Antibody variants against a PemK/MazF family toxin

The target was a type II toxin-antitoxin system PemK/MazF family toxin from Enterobacterales.

Target sequence: MHSKIEPLPKTGDIVWLQPSEEWGVDTPKRRPGVVLGVSKLRHEIIVAFGTSQKKHKLYPSEFLIQKADGDDVFGLSGLSYDTKFDLARTSILPFTTEFFSKAPRKNNVPYPKLGSVHITYYKAMCKAKNNSK

Starting antibody Fv, numbered sequentially along each chain: VH: QVQLVQSGAEVKKPGASVKVSCKAFGYTFTDYFIHWVRQAPGQGLEWVGWIKPDDGYTNYAQKFQGRVTMTRDTSISTAYMELSRLRSDDTAVYYCARASLPNSEVIIWGQGTMVTVSS VL: DIQMTQSPSSVSASVGDRVTIACRASESDVIGVNWYQQRPGKAPQLLIYATDILQSGVPSRFSGSGSGTDFTLTINSLQPEDFATYYCQQGWGFELTFGGGTKLEIK

Backbone model:
């Protein structure tokens, strides 16, 4: 049984993804995602996937949130590891328990938000989005 | 070269329907969203909706819900917008435009199709 | 959904002038704004993305700035080809949301 999650997140929030067979994912693995857009009417979000792997390659459609950027800046993200996001690899997903799970180390509220992208990353996000075409 | 080429101008009477085509060249048609944006004479840009060509999923502005239908034919890389029950305030230039996401900046626009609705 | 309010709706100016056009978002979660130029009878063309980054081929007399809800386009030293209509657009939703436009006319 999958249910709608309320409230909807905001653009720039970092959320905890639960892979589904409807994604075509062969190996189910929870991962962070960054919210690129929100539809109140459709109760859907556009999300780009994050990975802490292969950070030695950073393609133009990607941006990186890293611990070296500072405690306040990195800490706002709620991430445990340096993470890159690929804005060429996105999905439009219903904001439901099918695709999102409770963020780790949060209180009793079953809500998938880890944190948010700090304002200092906004230009990098915009550049990555421009290069996703 | 990447481009979008639209069908020619249309003159219609109130109550009729119009179907505008938008043929894509120079890229993989199913990789990008197609927006439809209209502009009445002397007015600003008004978003009508978008279609996701790979699966045909659509999203329409509330104002046009129930009157607009967006389709595509992937075999000829062509998107279509059909507007029914036309009225004089539907007179506008209708543009198609390509975007990688529904909310991406739009670089590639069609040339526009003038639709005139008159008695 | 986010509304974009553009001002002024028109401005008259001379070649060589500096012009500033404002765009205000109804909500503060706008990460960045795009600007388009539209010449009469032509489709819009992207001018600036990410608030302040010039699209390839755009002259340096164009600049953008802003954050939060308030964004501006500035044209330094107007040229004859700059007399057009300018639109802002926020790029962080499920639809294209354009401002109402600012028509820049020769004085």
């Amino acid at each position: 049984m999958h249910s709608k999650i309320e409230p909807l997140p905001k653009t720039g929030d970092i959320v905890w993804l639960q892979p589904s067979e409807e994604w075509g994912v062969d190996t189910p693995k929870r991962r962070p995602g960054v919210v690129l857009g929100v539809s109140k009417l459709r109760h859907e979000i556009i999300v780009a996937f994050g990975t802490s792997q292969k950070k030695h390659k950073l393609y133009p459609s990607e941006f990186l949130i890293q611990k070296a950027d500072g405690d306040d800046v990195f800490g706002l993200s709620g991430l445990s590891y340096d993470t890159k996001f690929d804005l060429a690899r996105t999905s439009i997903l219903p904001f439901t328990t099918e695709f999102f799970s409770k963020a780790p180390r949060k209180n009793n509220v079953p809500y998938p938000k880890l944190g948010s992208v700090h304002i200092t990353y906004y230009k990098a996000m915009c550049k990555a989005k421009n290069n996703s075409k | 070269q990447v481009q979008l080429v639209q069908s020619g101008a249309e003159v219609k009477k109130p109550g009729a329907s119009v179907k505008v085509s938008c043929k894509a060249f120079g890229y993989t048609f199913t990789d990008y969203f197609i927006h439809w944006v209209r502009q009445a004479p002397g007015q600003g840009l008004e978003w009508v909706g978008w279609i996701k060509p790979d699966d045909g999923y659509t999203n329409y502005a509330q104002k046009f819900q129930g009157r607009v239908t967006m389709t595509r034919d992937t075999s000829i890389s062509t998107a279509y917008m059909e507007l029914s029950r036309l009225r004089s305030d539907d007179t506008a230039v209708y543009y198609c435009a390509r975007a990688s996401l529904p909310n991406s900046e739009v670089i590639i626009w069609g040339q526009g199709t003038m639709v005139t609705v008159s008695s | 959904d986010i509304q974009m309010t553009q001002s002024p709706s028109s401005v008259s100016a001379s070649v060589g002038d500096r012009v500033t056009i404002a765009c205000r978002a109804s909500e503060s979660d706008v990460i960045g704004v795009n600007w388009y130029q539209q010449r009469p009878g032509k489709a819009p063309q992207l001018l600036i993305y990410a608030t302040d980054i010039l699209q390839s081929g755009v002259p340096s007399r164009f600049s953008g700035s802003g954050s939060g809800t308030d964004f501006t386009l500035t044209i330094n030293s107007l040229q004859p080809e700059d007399f057009a209509t300018y639109y802002c657009q926020q790029g962080w939703g499920f639809e294209l949301t354009f401002g109402g436009g600012t028509k820049l006319e020769i004085k």

All structures and binding effects described here were computed, and however reasonable they seem, none was measured.

The first step changed VL aspartate 52 to tryptophan, and predicted binding was weaker. VL Asp52 had formed a salt bridge with target Lys123, whereas the neutral indole could only rest against that lysine. VH Asn103 also lost its hydrogen bond to the backbone of target Leu36. The starting design remained the template, the best design so far, on which each new swap was made.

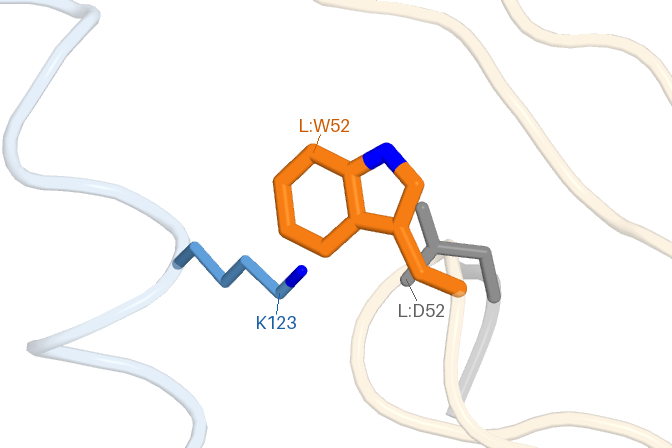
VL aspartate 52 to tryptophan beside target Lys123, with the old side chain gray, the new one orange and the target blue. Throughout, dashed lines are the polar contacts of just the one model drawn; the text goes by what most predictions agree on, which may be fewer bonds.

Swapping VL glycine 32 to alanine was predicted to be tolerated. Either residue only grazed target Cys126. Elsewhere, VL Asp29 gained packing against target Lys10, while VH Glu105 lost its packing against target Asn130. With little net change, the template kept glycine.

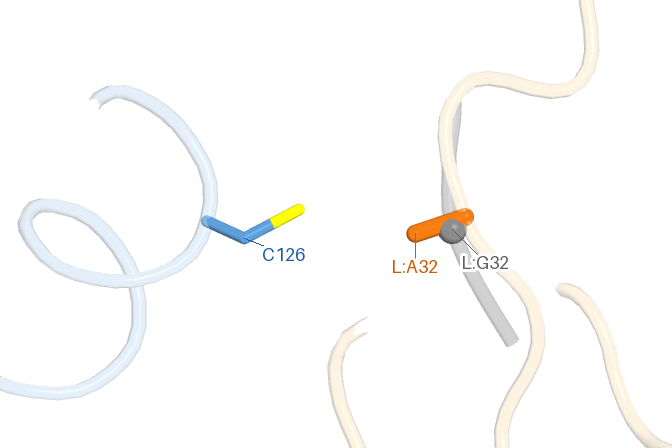
VL glycine 32 to alanine, near target Cys126.

The next step combined VH tyrosine 32 to glutamate, VH leucine 101 to methionine and VH glutamate 105 to histidine, giving a design less likely to bind, by the model. VH Glu32 largely gave up the tyrosine's contact with target Lys133. VH Met101 kept target Thr90 and Lys129 and added Leu36, while VH His105 preserved the hydrogen bond to target Asn130. The lost aromatic packing may have mattered, but no swap was tested alone, and none was kept.

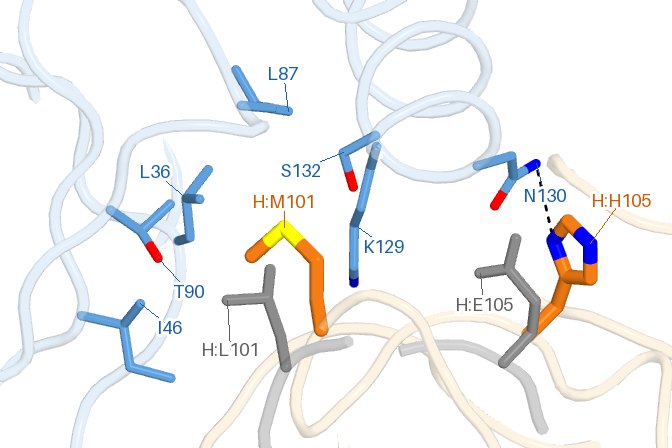
VH leucine 101 to methionine and glutamate 105 to histidine, with target Leu36, Thr90, Lys129 and Asn130.

Changing VH serine 100 to glutamate was predicted to be severely damaging. The serine had hydrogen-bonded to target Ser132. The variant could not be placed reliably on the target, so no new contacts were available to explain the loss.

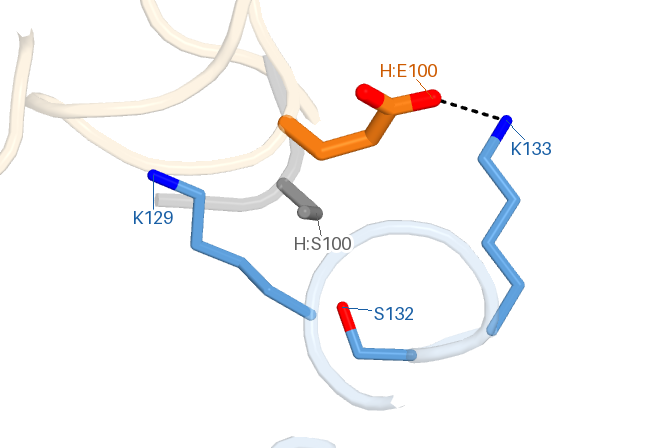
VH serine 100 to glutamate, with target Lys129, Ser132 and Lys133.

With VH phenylalanine 33 to leucine, predicted binding was stronger. The ring had lain against target Ile92, yet leucine made no lasting contact, so the benefit was probably indirect. In the neighboring CDR-H3 loop, VH Leu101 gained target Ile46 but lost Lys129, VH Pro102 reached target Leu36, and the VH Ser100 backbone hydrogen-bonded to target Lys129. VH Asn103 lost its bonds to target Leu36 and Lys129. This variant became the template.

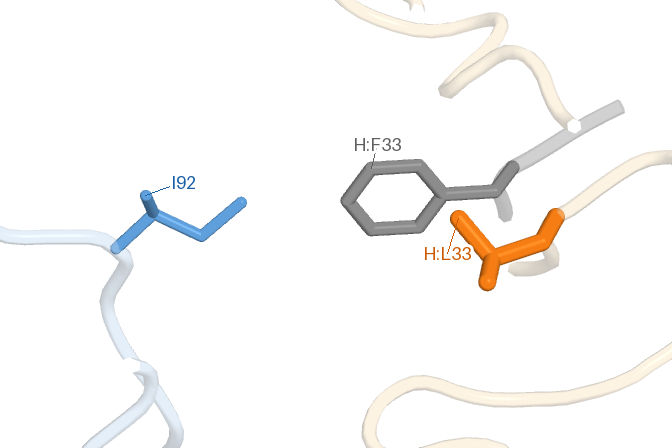
VH phenylalanine 33 to leucine, near target Ile92.

The swap of VL tyrosine 49 to tryptophan was predicted to be advantageous. This framework tyrosine had touched and hydrogen-bonded to target Asn130. Tryptophan gave up the bond but spread across target Cys126, Lys127 and Asn130, suggesting that broad coverage of this helix was worth more. It was carried forward.

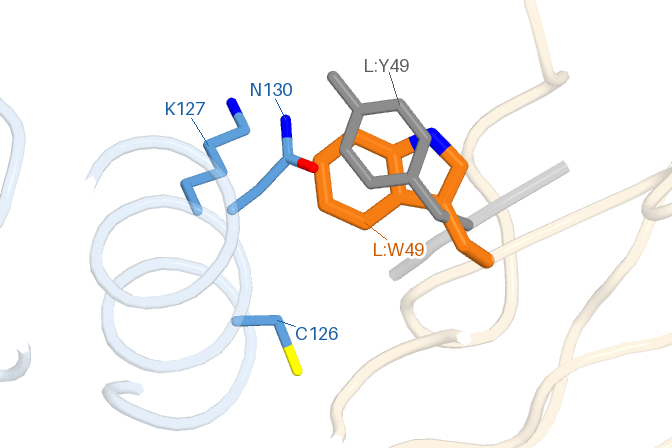
VL tyrosine 49 to tryptophan, with target Cys126, Lys127 and Asn130.

Changing VH serine 100 to glutamine left predicted binding about the same. In this template the serine hydrogen-bonded to the backbone of target Lys133. Glutamine leaned on that lysine instead, and VH Glu105 gained a salt bridge to it. Glutamate's earlier penalty may therefore have reflected charge more than size, although the templates differed. Serine stayed.

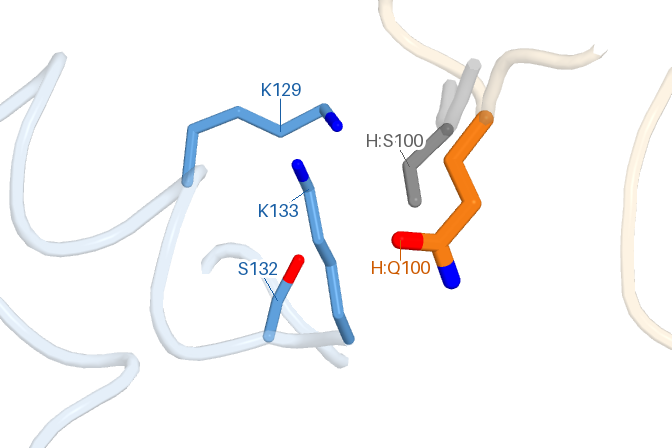
VH serine 100 to glutamine, with target Lys129, Ser132 and Lys133.

After VL aspartate 52 to glutamate, the design was less likely to bind, by the model. The salt bridge to target Lys123 survived with added packing, and VH Ser100 gained packing against target Lys133. These contacts did not explain the decline, though a longer, more flexible side chain may cost more to hold in place.

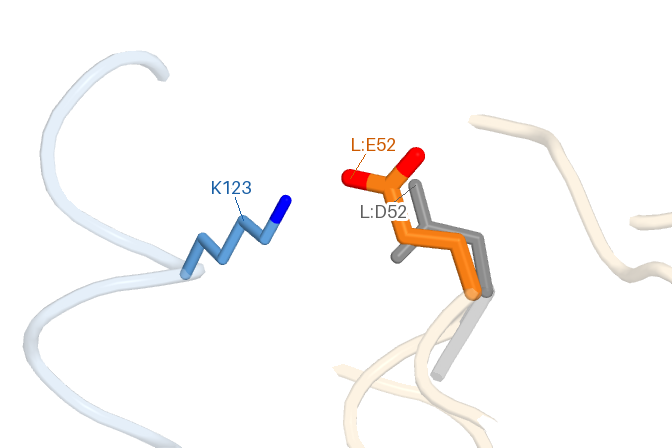
VL aspartate 52 to glutamate, beside target Lys123.

Swapping VL tryptophan 49 to valine made predicted binding much weaker. Valine was apparently too short to reach target Cys126, Lys127 and Asn130, which the indole had covered. Nearby, VL Ile53 also parted from target Lys123.

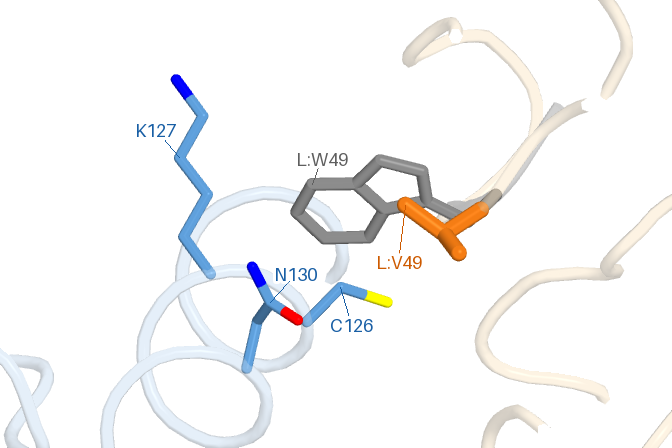
VL tryptophan 49 to valine, with target Cys126, Lys127 and Asn130.

Together, VH aspartate 31 to alanine, VH leucine 101 to phenylalanine and VL serine 28 to tryptophan were predicted to be highly damaging. VH Asp31 had formed a salt bridge with target Lys133, VH Leu101 had nestled against target Ile46 and Ile92, and VL Ser28 had brushed target Tyr122. None of the replacements held a consistent contact, and VL Ile31 lost target Met125. The cost could not be assigned to any one swap.

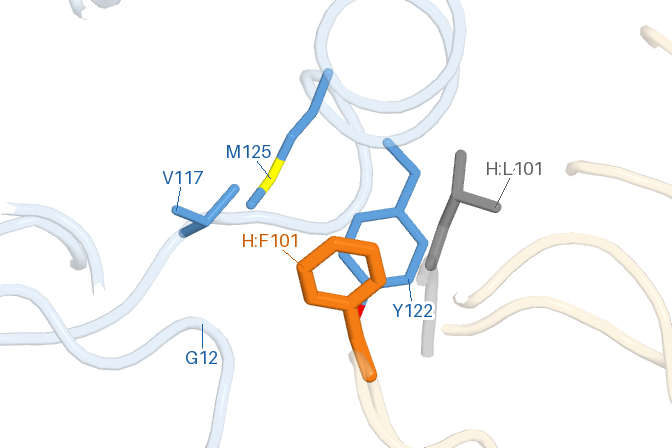
VH leucine 101 to phenylalanine, with the old binder overlaid on the new pose and target Gly12, Val117, Tyr122 and Met125 drawn.

The step from VL aspartate 52 to tyrosine gave far weaker predicted binding. The salt bridge to target Lys123 gave way to a glancing contact, and VL Trp49 lost target Lys127. As with tryptophan at this position, a neutral ring seemed a poor substitute for a short acid facing lysine.

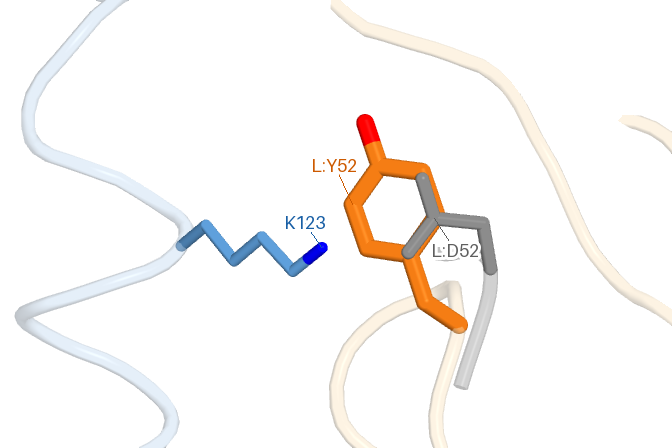
VL aspartate 52 to tyrosine, beside target Lys123.

Changing VL tryptophan 49 to arginine made the design much less likely to bind, by the model. Arginine scarcely reached target Asn130 and left Cys126 and Lys127. VL Ile53 lost target Lys123 and Lys127, and VL Gly93 lost its backbone hydrogen bond with target Leu36. Repulsion from the lysines may have contributed, but valine's similar result pointed to the missing aromatic surface.

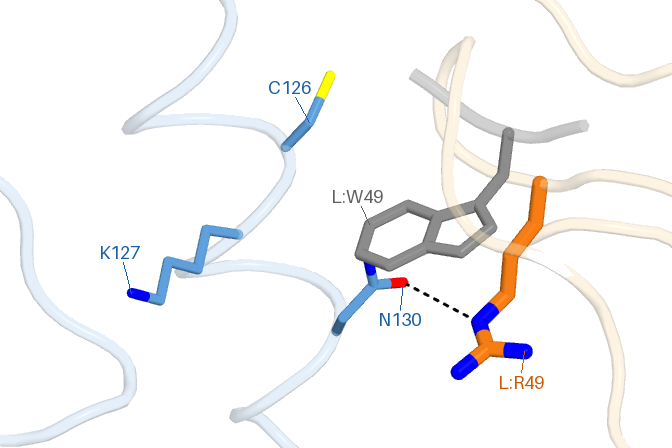
VL tryptophan 49 to arginine, with target Cys126, Lys127 and Asn130.

Another step joined VH serine 104 to glutamate, VH glutamate 105 to tyrosine and VL phenylalanine 94 to isoleucine, and predicted binding was much weaker. VH Glu104 lost the serine's contact with target Lys129, although VH Tyr105 settled against target Asn130. VL Ile94 retained target Gly37, Val38, Ser39 and Ile46 but fell short of Glu44, Ile45 and Ile92. Hydrogen bonds from VH Tyr57 to target Arg42 and from VL Gly93 to target Leu36 also disappeared, leaving several possible causes.

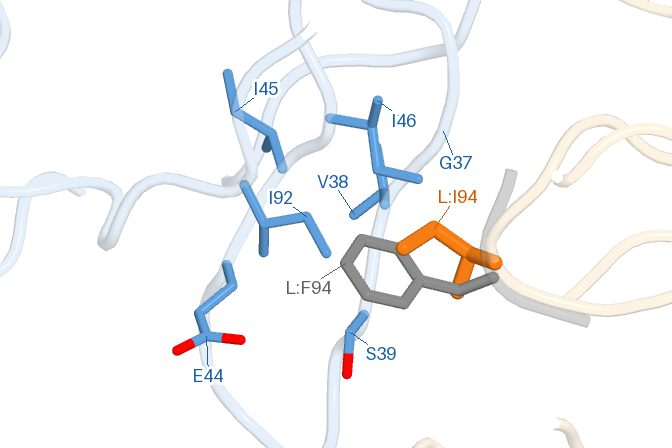
VL phenylalanine 94 to isoleucine, among target Gly37 to Ser39, Glu44 to Ile46, and Ile92.

On its own, VL phenylalanine 94 to histidine was predicted to be severely damaging. Histidine touched target Val38 and hydrogen-bonded to its backbone, but abandoned the rest of the strand surface that phenylalanine had covered. This largely nonpolar patch appeared to need the larger, hydrophobic ring.

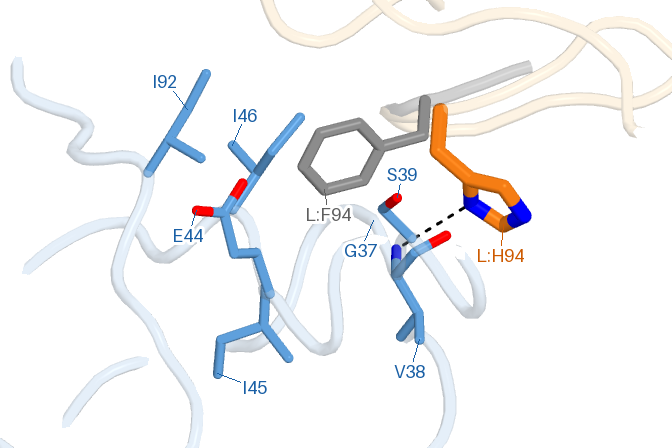
VL phenylalanine 94 to histidine, among target Gly37 to Ser39, Glu44 to Ile46, and Ile92.

Combining VH proline 102 to isoleucine, VL serine 28 to glycine and VL valine 30 to phenylalanine left the design far less likely to bind, by the model. VH Ile102 kept target Leu36 and Lys129 and added Leu87. Both original VL residues had skimmed target Tyr122; VL Gly28 lost that touch, while VL Phe30 engaged target Thr11, Gly12, Tyr122 and Met125. The contacts did not account for the result, though removing proline and adding glycine may have loosened the loops.

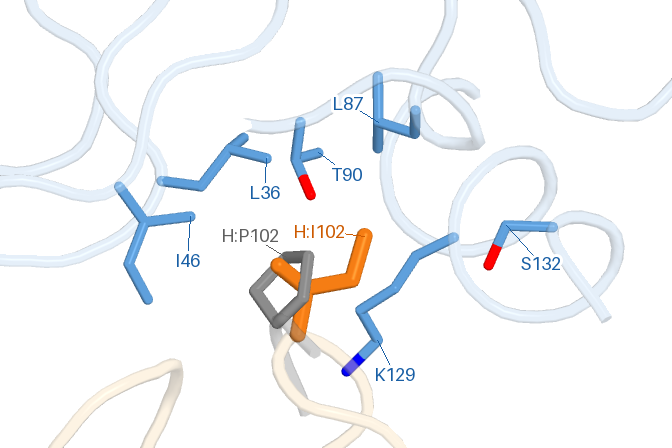
VH proline 102 to isoleucine, with target Leu36, Ile46, Leu87 and Lys129.

With VH glutamate 105 to aspartate, VL aspartate 29 to glutamine and VL aspartate 52 to glutamine, predicted binding was far weaker. VH Asp105 traded a faint contact with target Asn130 for a salt bridge to Lys129. VL Gln29 kept target Lys10 and added hydrogen bonds to Asp13 and the Thr11 backbone. However, VL Gln52 lost the salt bridge to target Lys123, and VL Gly93 its bond to target Leu36. The result fitted the other swaps of VL Asp52 without isolating that cause, and the template stood.

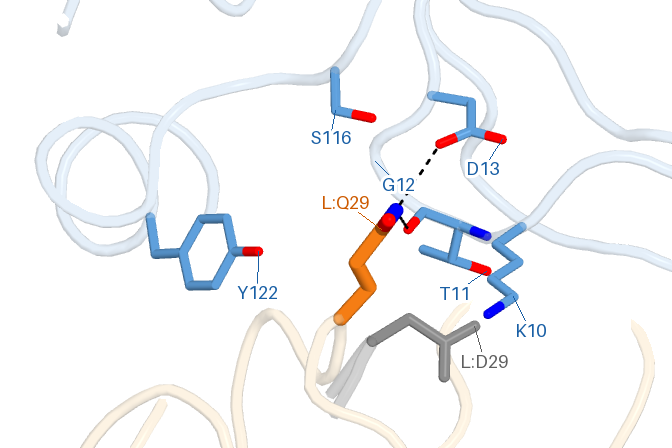
VL aspartate 29 to glutamine, with target Lys10, Thr11 and Asp13.

The combination of VH leucine 33 to tyrosine, VL glycine 32 to serine and VL tryptophan 92 to phenylalanine was predicted to be advantageous. VH Tyr33 restored contact with target Ile92, while VL Ser32 still only grazed target Cys126. VL Phe92 kept target Leu36, Met125, Cys126 and Lys129, exchanging Leu87 for Thr11. VH Trp50, Asn59 and Ser100 gained packing against target Ile92, Arg42 and Lys133, respectively, while VH Pro102 and VL Ile31 lost some packing. No single swap could be credited, and all three entered the template.

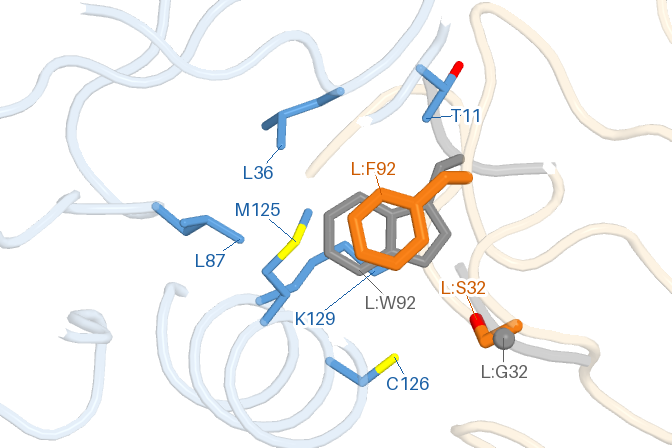
VL tryptophan 92 to phenylalanine and glycine 32 to serine, with target Thr11, Leu36, Leu87, Met125, Cys126 and Lys129.

That template was the best of the series, with much stronger predicted binding than the start and a confidently modelled interface. It differed from the start by VH Tyr33 and VL Ser32, Trp49 and Phe92.

Final sequence: VH: QVQLVQSGAEVKKPGASVKVSCKAFGYTFTDYYIHWVRQAPGQGLEWVGWIKPDDGYTNYAQKFQGRVTMTRDTSISTAYMELSRLRSDDTAVYYCARASLPNSEVIIWGQGTMVTVSS VL: DIQMTQSPSSVSASVGDRVTIACRASESDVISVNWYQQRPGKAPQLLIWATDILQSGVPSRFSGSGSGTDFTLTINSLQPEDFATYYCQQGFGFELTFGGGTKLEIK

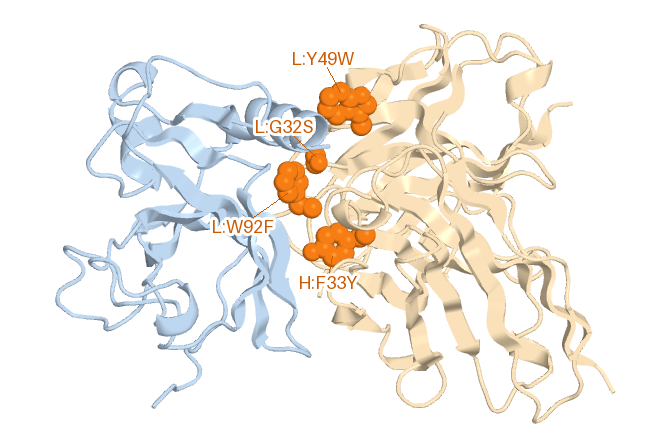
The final complex, with the target pale blue, the binder pale orange and side chains that differ from the start as orange spheres.

Against this target, the predictions favored a hydrophobic ring, VL Phe94, on the strands around target Val38 and Ile46; a broad aromatic, VL Trp49, on the helix bearing target Lys127 and Asn130; and a short acid, VL Asp52, opposite target Lys123. With less direct support, they favored an aromatic at VL 92 between target Leu36 and Met125, an intact backbone bond from VL Gly93, and retention of VH Leu101 and Pro102. VH Tyr33 was favored only in combination, and leucine there had outperformed phenylalanine. The predictions argued against lengthening or neutralizing VL Asp52, small or positive residues at VL 49, smaller or polar residues at VL 94, and glutamate at VH 100. Added contacts alone were no guarantee of stronger predicted binding.